# Side-chain replacements in a minibinder against a Tannerella DUF2141 protein

The target is a DUF2141 domain-containing protein from Tannerella, possibly a single domain of it.

Target sequence: MACLAGVFCMMTGAAMVAQSRPLPMSDKVNVNLLLSGVRTGGGKLMASAVDPKDSKRTVYAMVDPTADELQAVVLENVPVGMCDIYVFQDLNGNKKLDRNADGVPTEPCYMKQKVRVADHGVLLKAHLVNPAEMMGK

Starting binder, 67 residues: QNFPPENTMAGIFEAAILVMAMLLVHGSKRTRRKVRRVLRAMIGEESAREVMALARRMKKELGEPDD

A model of the two together, with the target as the first chain:
Amino acid sequence: MACLAGVFCMMTGAAMVAQSRPLPMSDKVNVNLLLSGVRTGGGKLMASAVDPKDSKRTVYAMVDPTADELQAVVLENVPVGMCDIYVFQDLNGNKKLDRNADGVPTEPCYMKQKVRVADHGVLLKAHLVNPAEMMGK
Amino acid sequence: QNFPPENTMAGIFEAAILVMAMLLVHGSKRTRRKVRRVLRAMIGEESAREVMALARRMKKELGEPDD
């Protein structure tokens, strides 16, 4: 009855698989960001990969933009699994995503939640937008 | 290597998204239309739909018309 069903599930089923399933061999990998919408001559690109379950595992990058139309930013040593990606261009050097009087962001920015980070890395293409500019036009 | 703590990046975006949700609740029809466009571009279609759904629920609790 219930005892036999429980034993059978453990011998053939999820309990054995769950207990024996190994973690990925590659614990940390690169998250490669390919960014468009970066303002030429603007300030640094600020990026982070955040583990929503453990903020201590957050990874940051801060780089100067190049003259290229597409900007490559690498977040190194990101744990395999899921993360939330945040990016903005810090136009005035204050290391904050600036907002206008209405509280709307005034710098190029992008966010994507629930990004899967595979054990061989990931490439994320992202187009940064300036919310205040979008609203004023 | 001196980058702001992780809670400032995520928290800053959460604060900005909350502001845009409040604009969806209290804003004019023209403002709400612009905010929806901004959210879709900034946080993606699926996340934008979640914020818009939250704003719709908040409008119902306040007794405001939904448009």
């Amino acid at each position: 009855m219930a005892c036999l069903a429980g034993v059978f599930c453990m011998m053939t089923g999820a309990a054995m698989v769950a207990q024996s399933r190994p973690l990925p061999m590659s614990d940390k990998v690169n998250v490669n960001l390919l960014l468009s919408g970066v303002r030429t001559g603007g300030g640094k690109l600020m990026a982070s990969a955040v583990d929503p379950k453990d903020s201590k595992r957050t990874v940051y990058a801060m780089v100067d933009p190049t003259a290229d139309e597409l900007q490559a930013v690498v977040l190194e040593n990101v744990p395999v699994g899921m993360c939330d990606i945040y990016v903005f261009q810090d136009l005035n050097g204050n290391k904050k995503l600036d907002r206008n009087a209405d509280g709307v962001p005034t710098e190029p920015c992008y966010m994507k939640q629930k990004v899967r980070v595979a054990d061989h890395g990931v490439l994320l293409k992202a187009h940064l937008v300036n919310p205040a500019e979008m609203m004023g036009k | 290597q001196n980058f702001p703590p992780e809670n400032t990046m995520a928290g800053i975006f959460e604060a900005a998204i909350l502001v845009m949700a409040m604009l969806l609740v209290h804003g004019s029809k023209r403002t709400r239309r612009k905010v929806r466009r901004v959210l879709r571009a900034m946080i993606g279609e699926e996340s934008a739909r979640e914020v818009m759904a939250l704003a719709r629920r908040m409008k119902k609790e306040l007794g405001e018309p939904d448009d």

The binder's first helix lies across target strands bearing Y86, F88 and M111, and reaches loop residues L97, G103 and P105. Its second helix meets target P131, M134 and M135. All structures and binding outcomes here come from computation, not measurement. Each round modifies the best design so far, called the incumbent.

## Round 1: E6L, V35I, V38I

Binder E6 touches target S55 and makes a backbone hydrogen bond to Y60. Both valines contact target M135, and V38 also reaches P131 and M134. With these replacements, the complex is predicted to be about as stable as before, so the incumbent stays.

L6 trades the hydrogen bond for packing against target T58 and Y60. The isoleucines keep the valines' partners, suggesting room for an extra carbon but little reward.

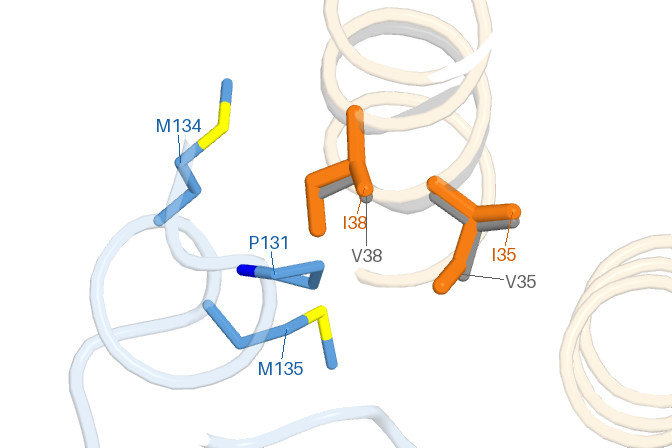
V38I and V35I beside target P131, M134 and M135, with old side chains gray, new ones orange and target residues blue. Throughout, dashed lines are the polar contacts of just the one model drawn; a bond that most other predictions lack is treated as absent in the text.

## Round 2: A10Y, F13V, M20Y

Binder A10 touches target Y86, F13 nestles among target Y86, L97 and C109 through M111, and M20 grazes target P105. The variant performs far worse than the incumbent in the prediction.

No reliable bound structure emerges. Shrinking the well-surrounded F13 ring is a plausible cause, though either tyrosine could contribute.

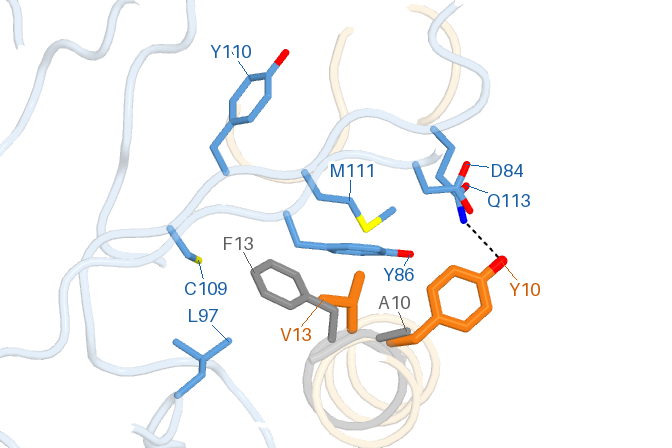
F13V and A10Y with target Y86, L97 and M111.

## Round 3: F3L, M9P, I12Q

Binder loop residue F3 contacts target M46, Y60 and M62. In the first helix, M9 covers target M46 through S48, Y86 and F88, while I12 touches target L97. With these replacements, the binder likely ranks above the incumbent, and all three carry forward.

L3 has no consistent partner, and P9 rests against target S48, Y60 and Y86. Q12 contacts target K96 and L97 and hydrogen-bonds to the L97 backbone. That bond, impossible for an isoleucine side chain, may explain the gain.

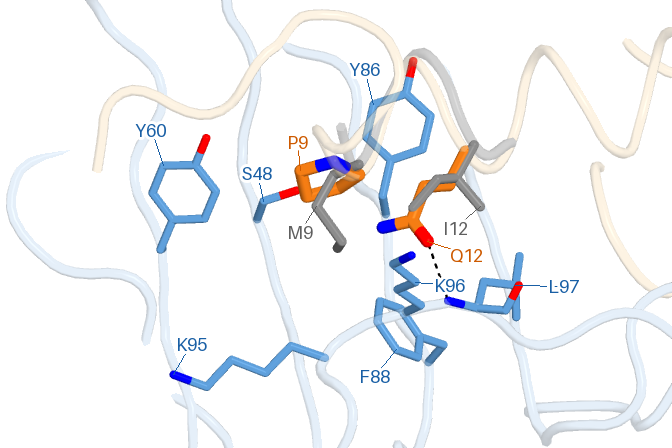
M9P and I12Q with target S48, Y60, Y86, K96 and L97.

## Round 4: P9N, F13S, A41V

Binder P9 and F13 share target Y86, while A41 in the second helix meets target V129 and M134. Assuming these replacements, the complex is expected to be far less stable.

The binder cannot be placed with confidence. Small polar side chains at 9 and 13 probably suit this aromatic surface poorly.

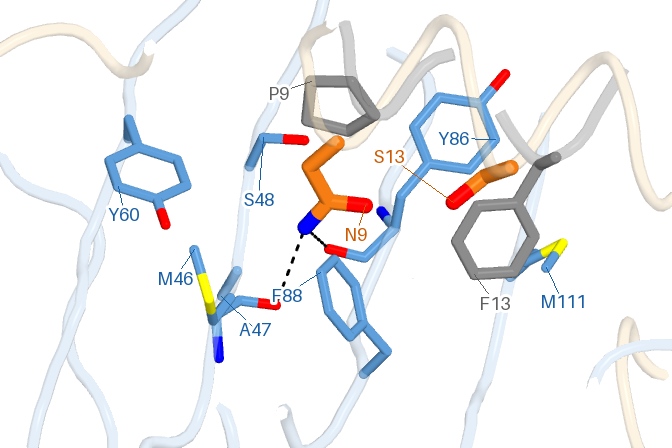
F13S and P9N with target Y60, Y86, F88 and M111.

## Round 5: P9L, K34Y

Binder P9 touches target S48, Y60 and Y86, and K34 hydrogen-bonds to the backbone of target M135. As modelled, the variant performs worse than the incumbent.

L9 contacts target A47, Y86 and F88. Y34 still touches target M135 but loses the hydrogen bond, and binder R37 loses its bond to the target M134 backbone. These losses may matter, though leucine's effect cannot be separated.

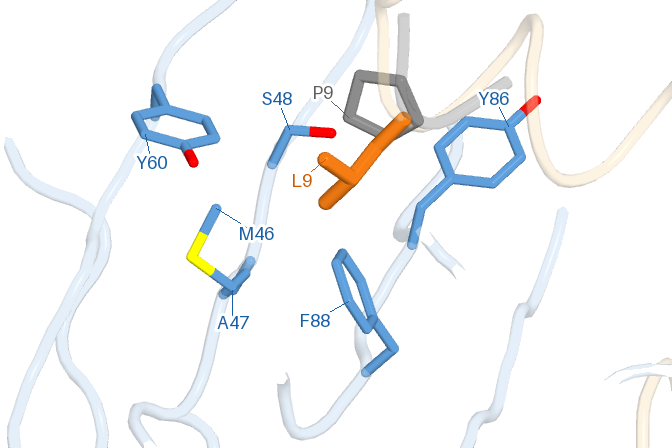
P9L with target A47, S48, Y60, Y86 and F88.

## Round 6: F13M, A16V, V38W

Binder F13 sits between target Y86, L97 and M111, A16 faces target P105, and V38 meets target P131, M134 and M135. So changed, the binder likely ranks far below the incumbent.

Its bound position is uncertain. Losing the ring, crowding the two smaller positions, or both could be responsible.

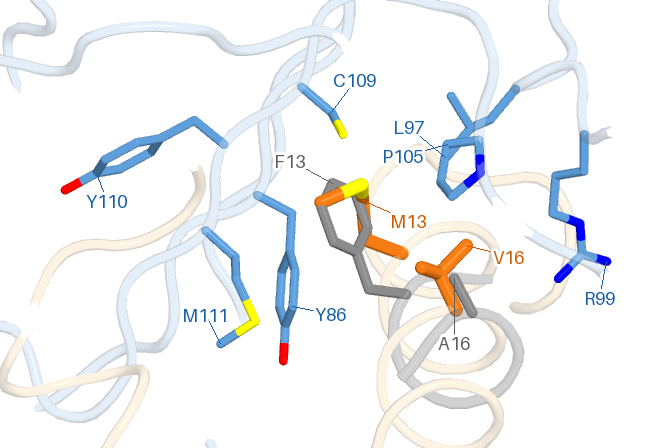
F13M and A16V with target Y86, L97, P105 and M111.

## Round 7: Q1W, V35M

Binder Q1 makes no lasting contact, and V35 touches target M135. The modified complex is predicted to be about as stable as before, and neither replacement is kept.

W1 finds no steady partner and M35 still meets target M135, so the added bulk apparently contributes little.

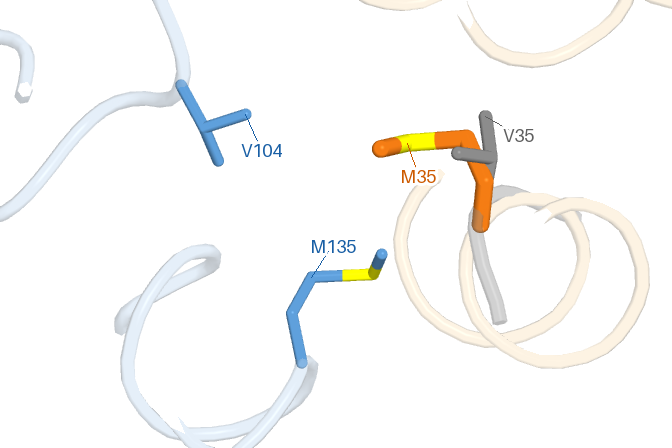
V35M with target V104 and M135.

## Round 8: F13L, I17R

Binder F13 and I17, one helical turn apart, both contact target M111. The variant's computed performance is worse than the incumbent's.

L13 touches target Y86, V87, L97 and C109 but no longer Y110 or M111. R17 keeps target M111, bringing a charge near that nonpolar side chain. Either change could account for the decline.

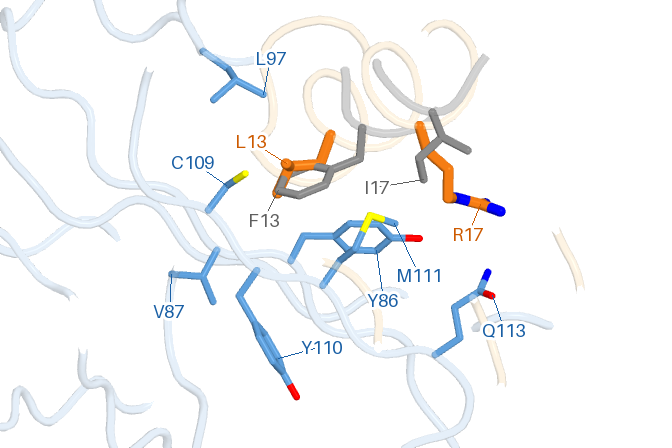
F13L and I17R with target Y86, C109, Y110 and M111.

## Round 9: P9M, V19S

Binder P9 rests against target S48, Y60 and Y86, and V19 against target G103. With this pair, the binder likely ranks above the incumbent, and both replacements carry forward.

The flexible M9 spreads over target M46 through S48 and Y86 through F88. S19 keeps target G103 and hydrogen-bonds to R99. Nearby, binder M20 gains target V104 and P105, and binder L23 gains target D102. A small hydroxyl-bearing residue may let the helix settle against this loop.

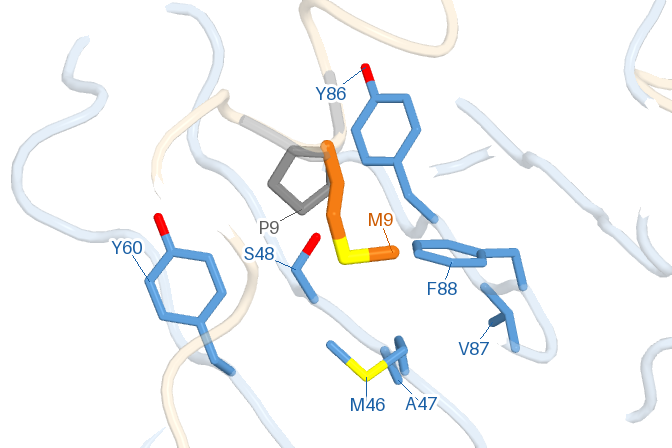
P9M with target M46, S48, Y86 and F88.

## Round 10: F13L, A16R, L23I

Binder F13 now also reaches target F88, while A16 and L23 touch target P105 and D102, respectively. Given these replacements, the complex is expected to be less stable.

L13 loses target F88, Y110 and M111, and I23 only brushes the loop. R16 hydrogen-bonds to the target L97 backbone but lies near target R99, whose bond to binder S19 disappears. Reduced packing and repulsion between the arginines are both plausible costs.

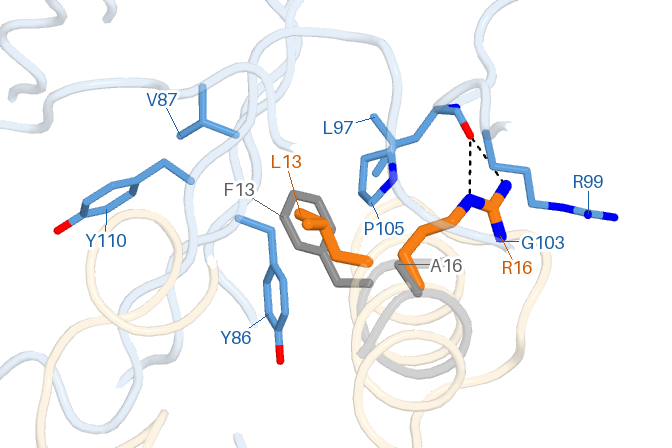
F13L and A16R with target Y86, L97, R99 and P105.

## Round 11: A10Y, A41I

Binder A10 faces target Y86, and A41 faces target V129 and M134. This variant is predicted to perform worse than the incumbent.

The larger side chains keep the same partners, while binder M20 and M42 lose contact with target P105. Extra bulk may nudge the helices away from that loop.

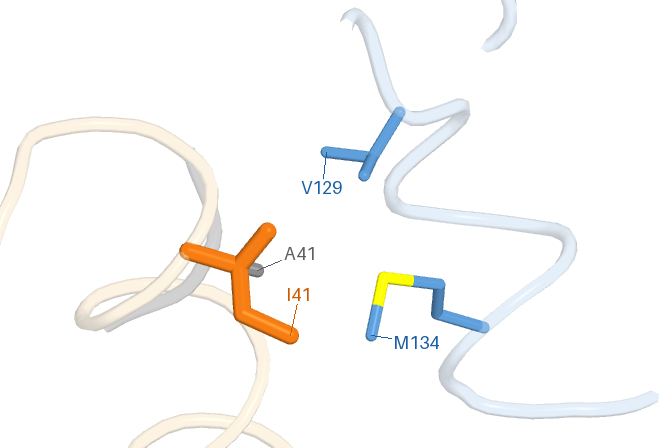
A41I with target V129 and M134.

## Round 12: M20Y, K34L

Binder M20 lies against target V104 and P105, and K34 bonds to the target M135 backbone. With both replaced, the binder likely ranks below the incumbent.

Packing partners persist at both positions, but the hydrogen bonds from binder positions 34 and 37 vanish, as in round 5. The repetition suggests that lysine matters, although neither round isolates it.

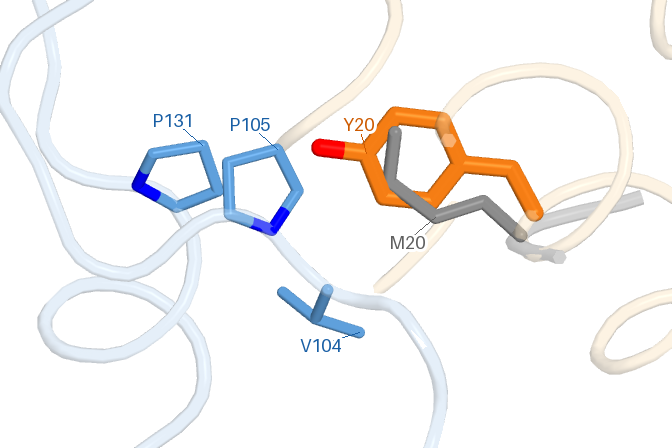
M20Y with target V104, P105 and P131.

## Round 13: P4A, V38I, S47A

Binder P4 has no stable contact in the incumbent, V38 meets target P131, M134 and M135, and S47 in the third helix skims target M111 and Q113. After replacement, the complex is computed to be about as stable as before, so the incumbent stays.

I38 retains valine's partners, and both alanines remain peripheral, which probably explains the tie.

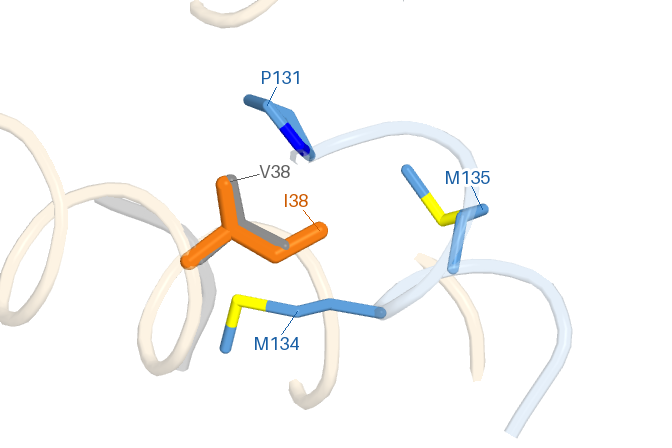
V38I with target P131, M134 and M135.

## Round 14: A16E, S19K, L23F

Binder A16, S19 and L23 line one target loop, meeting its P105, R99 and D102, respectively. In the prediction, the variant performs far worse than the incumbent.

There is no dependable structure to explain this. All three side chains grow, which may crowd the loop, and K19 could repel target R99.

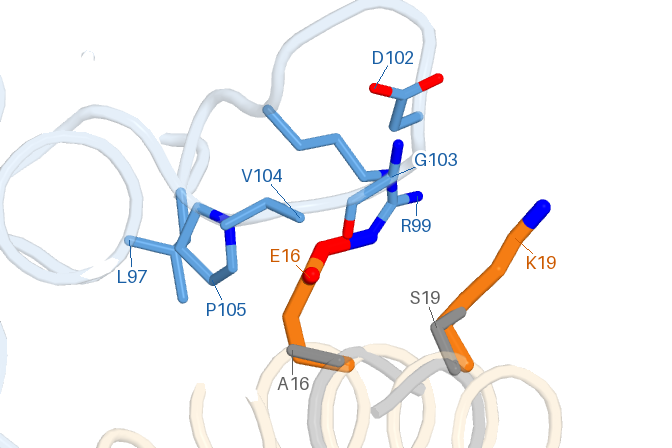
A16E and S19K with target R99, D102, G103 and P105.

## Round 15: N7D, M9P, E64I

Binder N7 grazes target K96, M9 spans the target strands around S48 and F88, and E64 has no regular partner. With these replacements, the binder likely ranks alongside the incumbent, which is retained.

D7 and I64 make no steady contacts, while P9 meets target S48, Y60 and Y86. Proline and methionine thus seem comparable here, pointing to S19 as the likelier source of the gain in round 9.

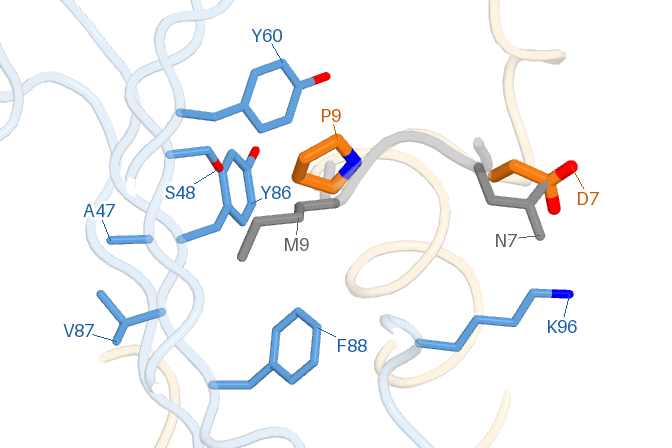
M9P and N7D with target S48, Y60, Y86 and K96.

## Round 16: P4A, V38I

Binder P4 lacks a consistent partner, and V38 contacts target P131, M134 and M135. With just this pair replaced, the complex is expected to be about as stable as before, and neither is kept.

A4 stays unengaged and I38 keeps the same neighbours, again suggesting that either branched side chain fits.

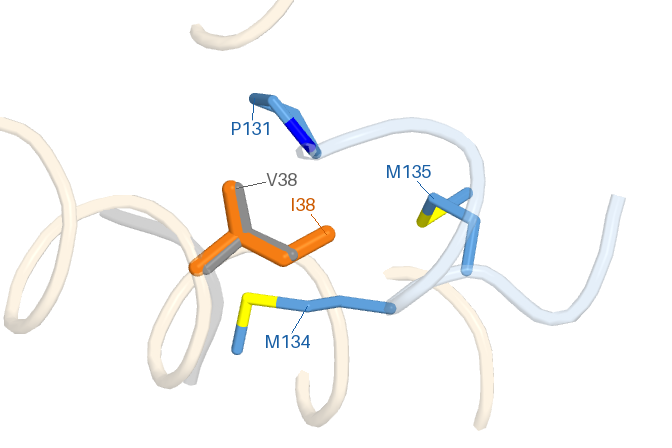
V38I beside target P131, M134 and M135.

## The best design: F3L, I12Q, V19S

Final sequence: QNLPPENTMAGQFEAAILSMAMLLVHGSKRTRRKVRRVLRAMIGEESAREVMALARRMKKELGEPDD

The round 9 design is the best overall and is predicted to bind far better than the start. Position 9 has returned to methionine, leaving three net replacements.

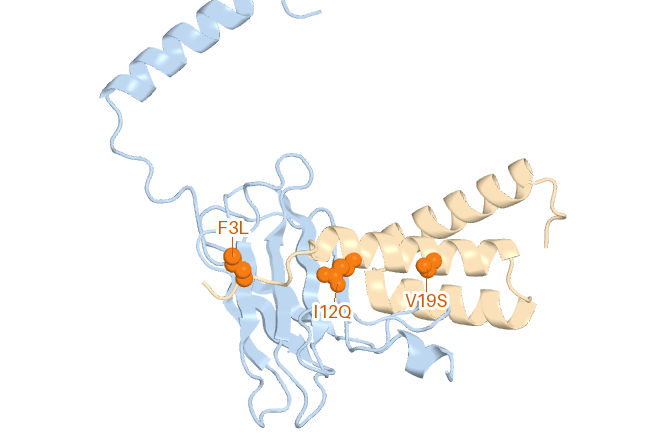
The final complex, with the target pale blue, the binder pale orange and the side chains that differ from the start as orange spheres.

## What this target wants

The predictions favor a nonpolar centre on the binder's first helix: phenylalanine at 13 against target Y86, L97 and C109 through M111, with methionine or proline at 9. On the second helix, valine or isoleucine suits 35 and 38, while M42 makes a backbone-to-backbone hydrogen bond with target M111.

Around that centre, they favor hydrogen bonds: binder Q12 to the target L97 backbone, S19 to target R99, and K34 and R37 to the backbone of target M135 and M134.

They disfavor replacing binder F13 or K34, enlarging the alanines at 10, 16 and 41, and placing positive charge beside target R99. Because every round combines replacements, these single-position preferences remain inferences.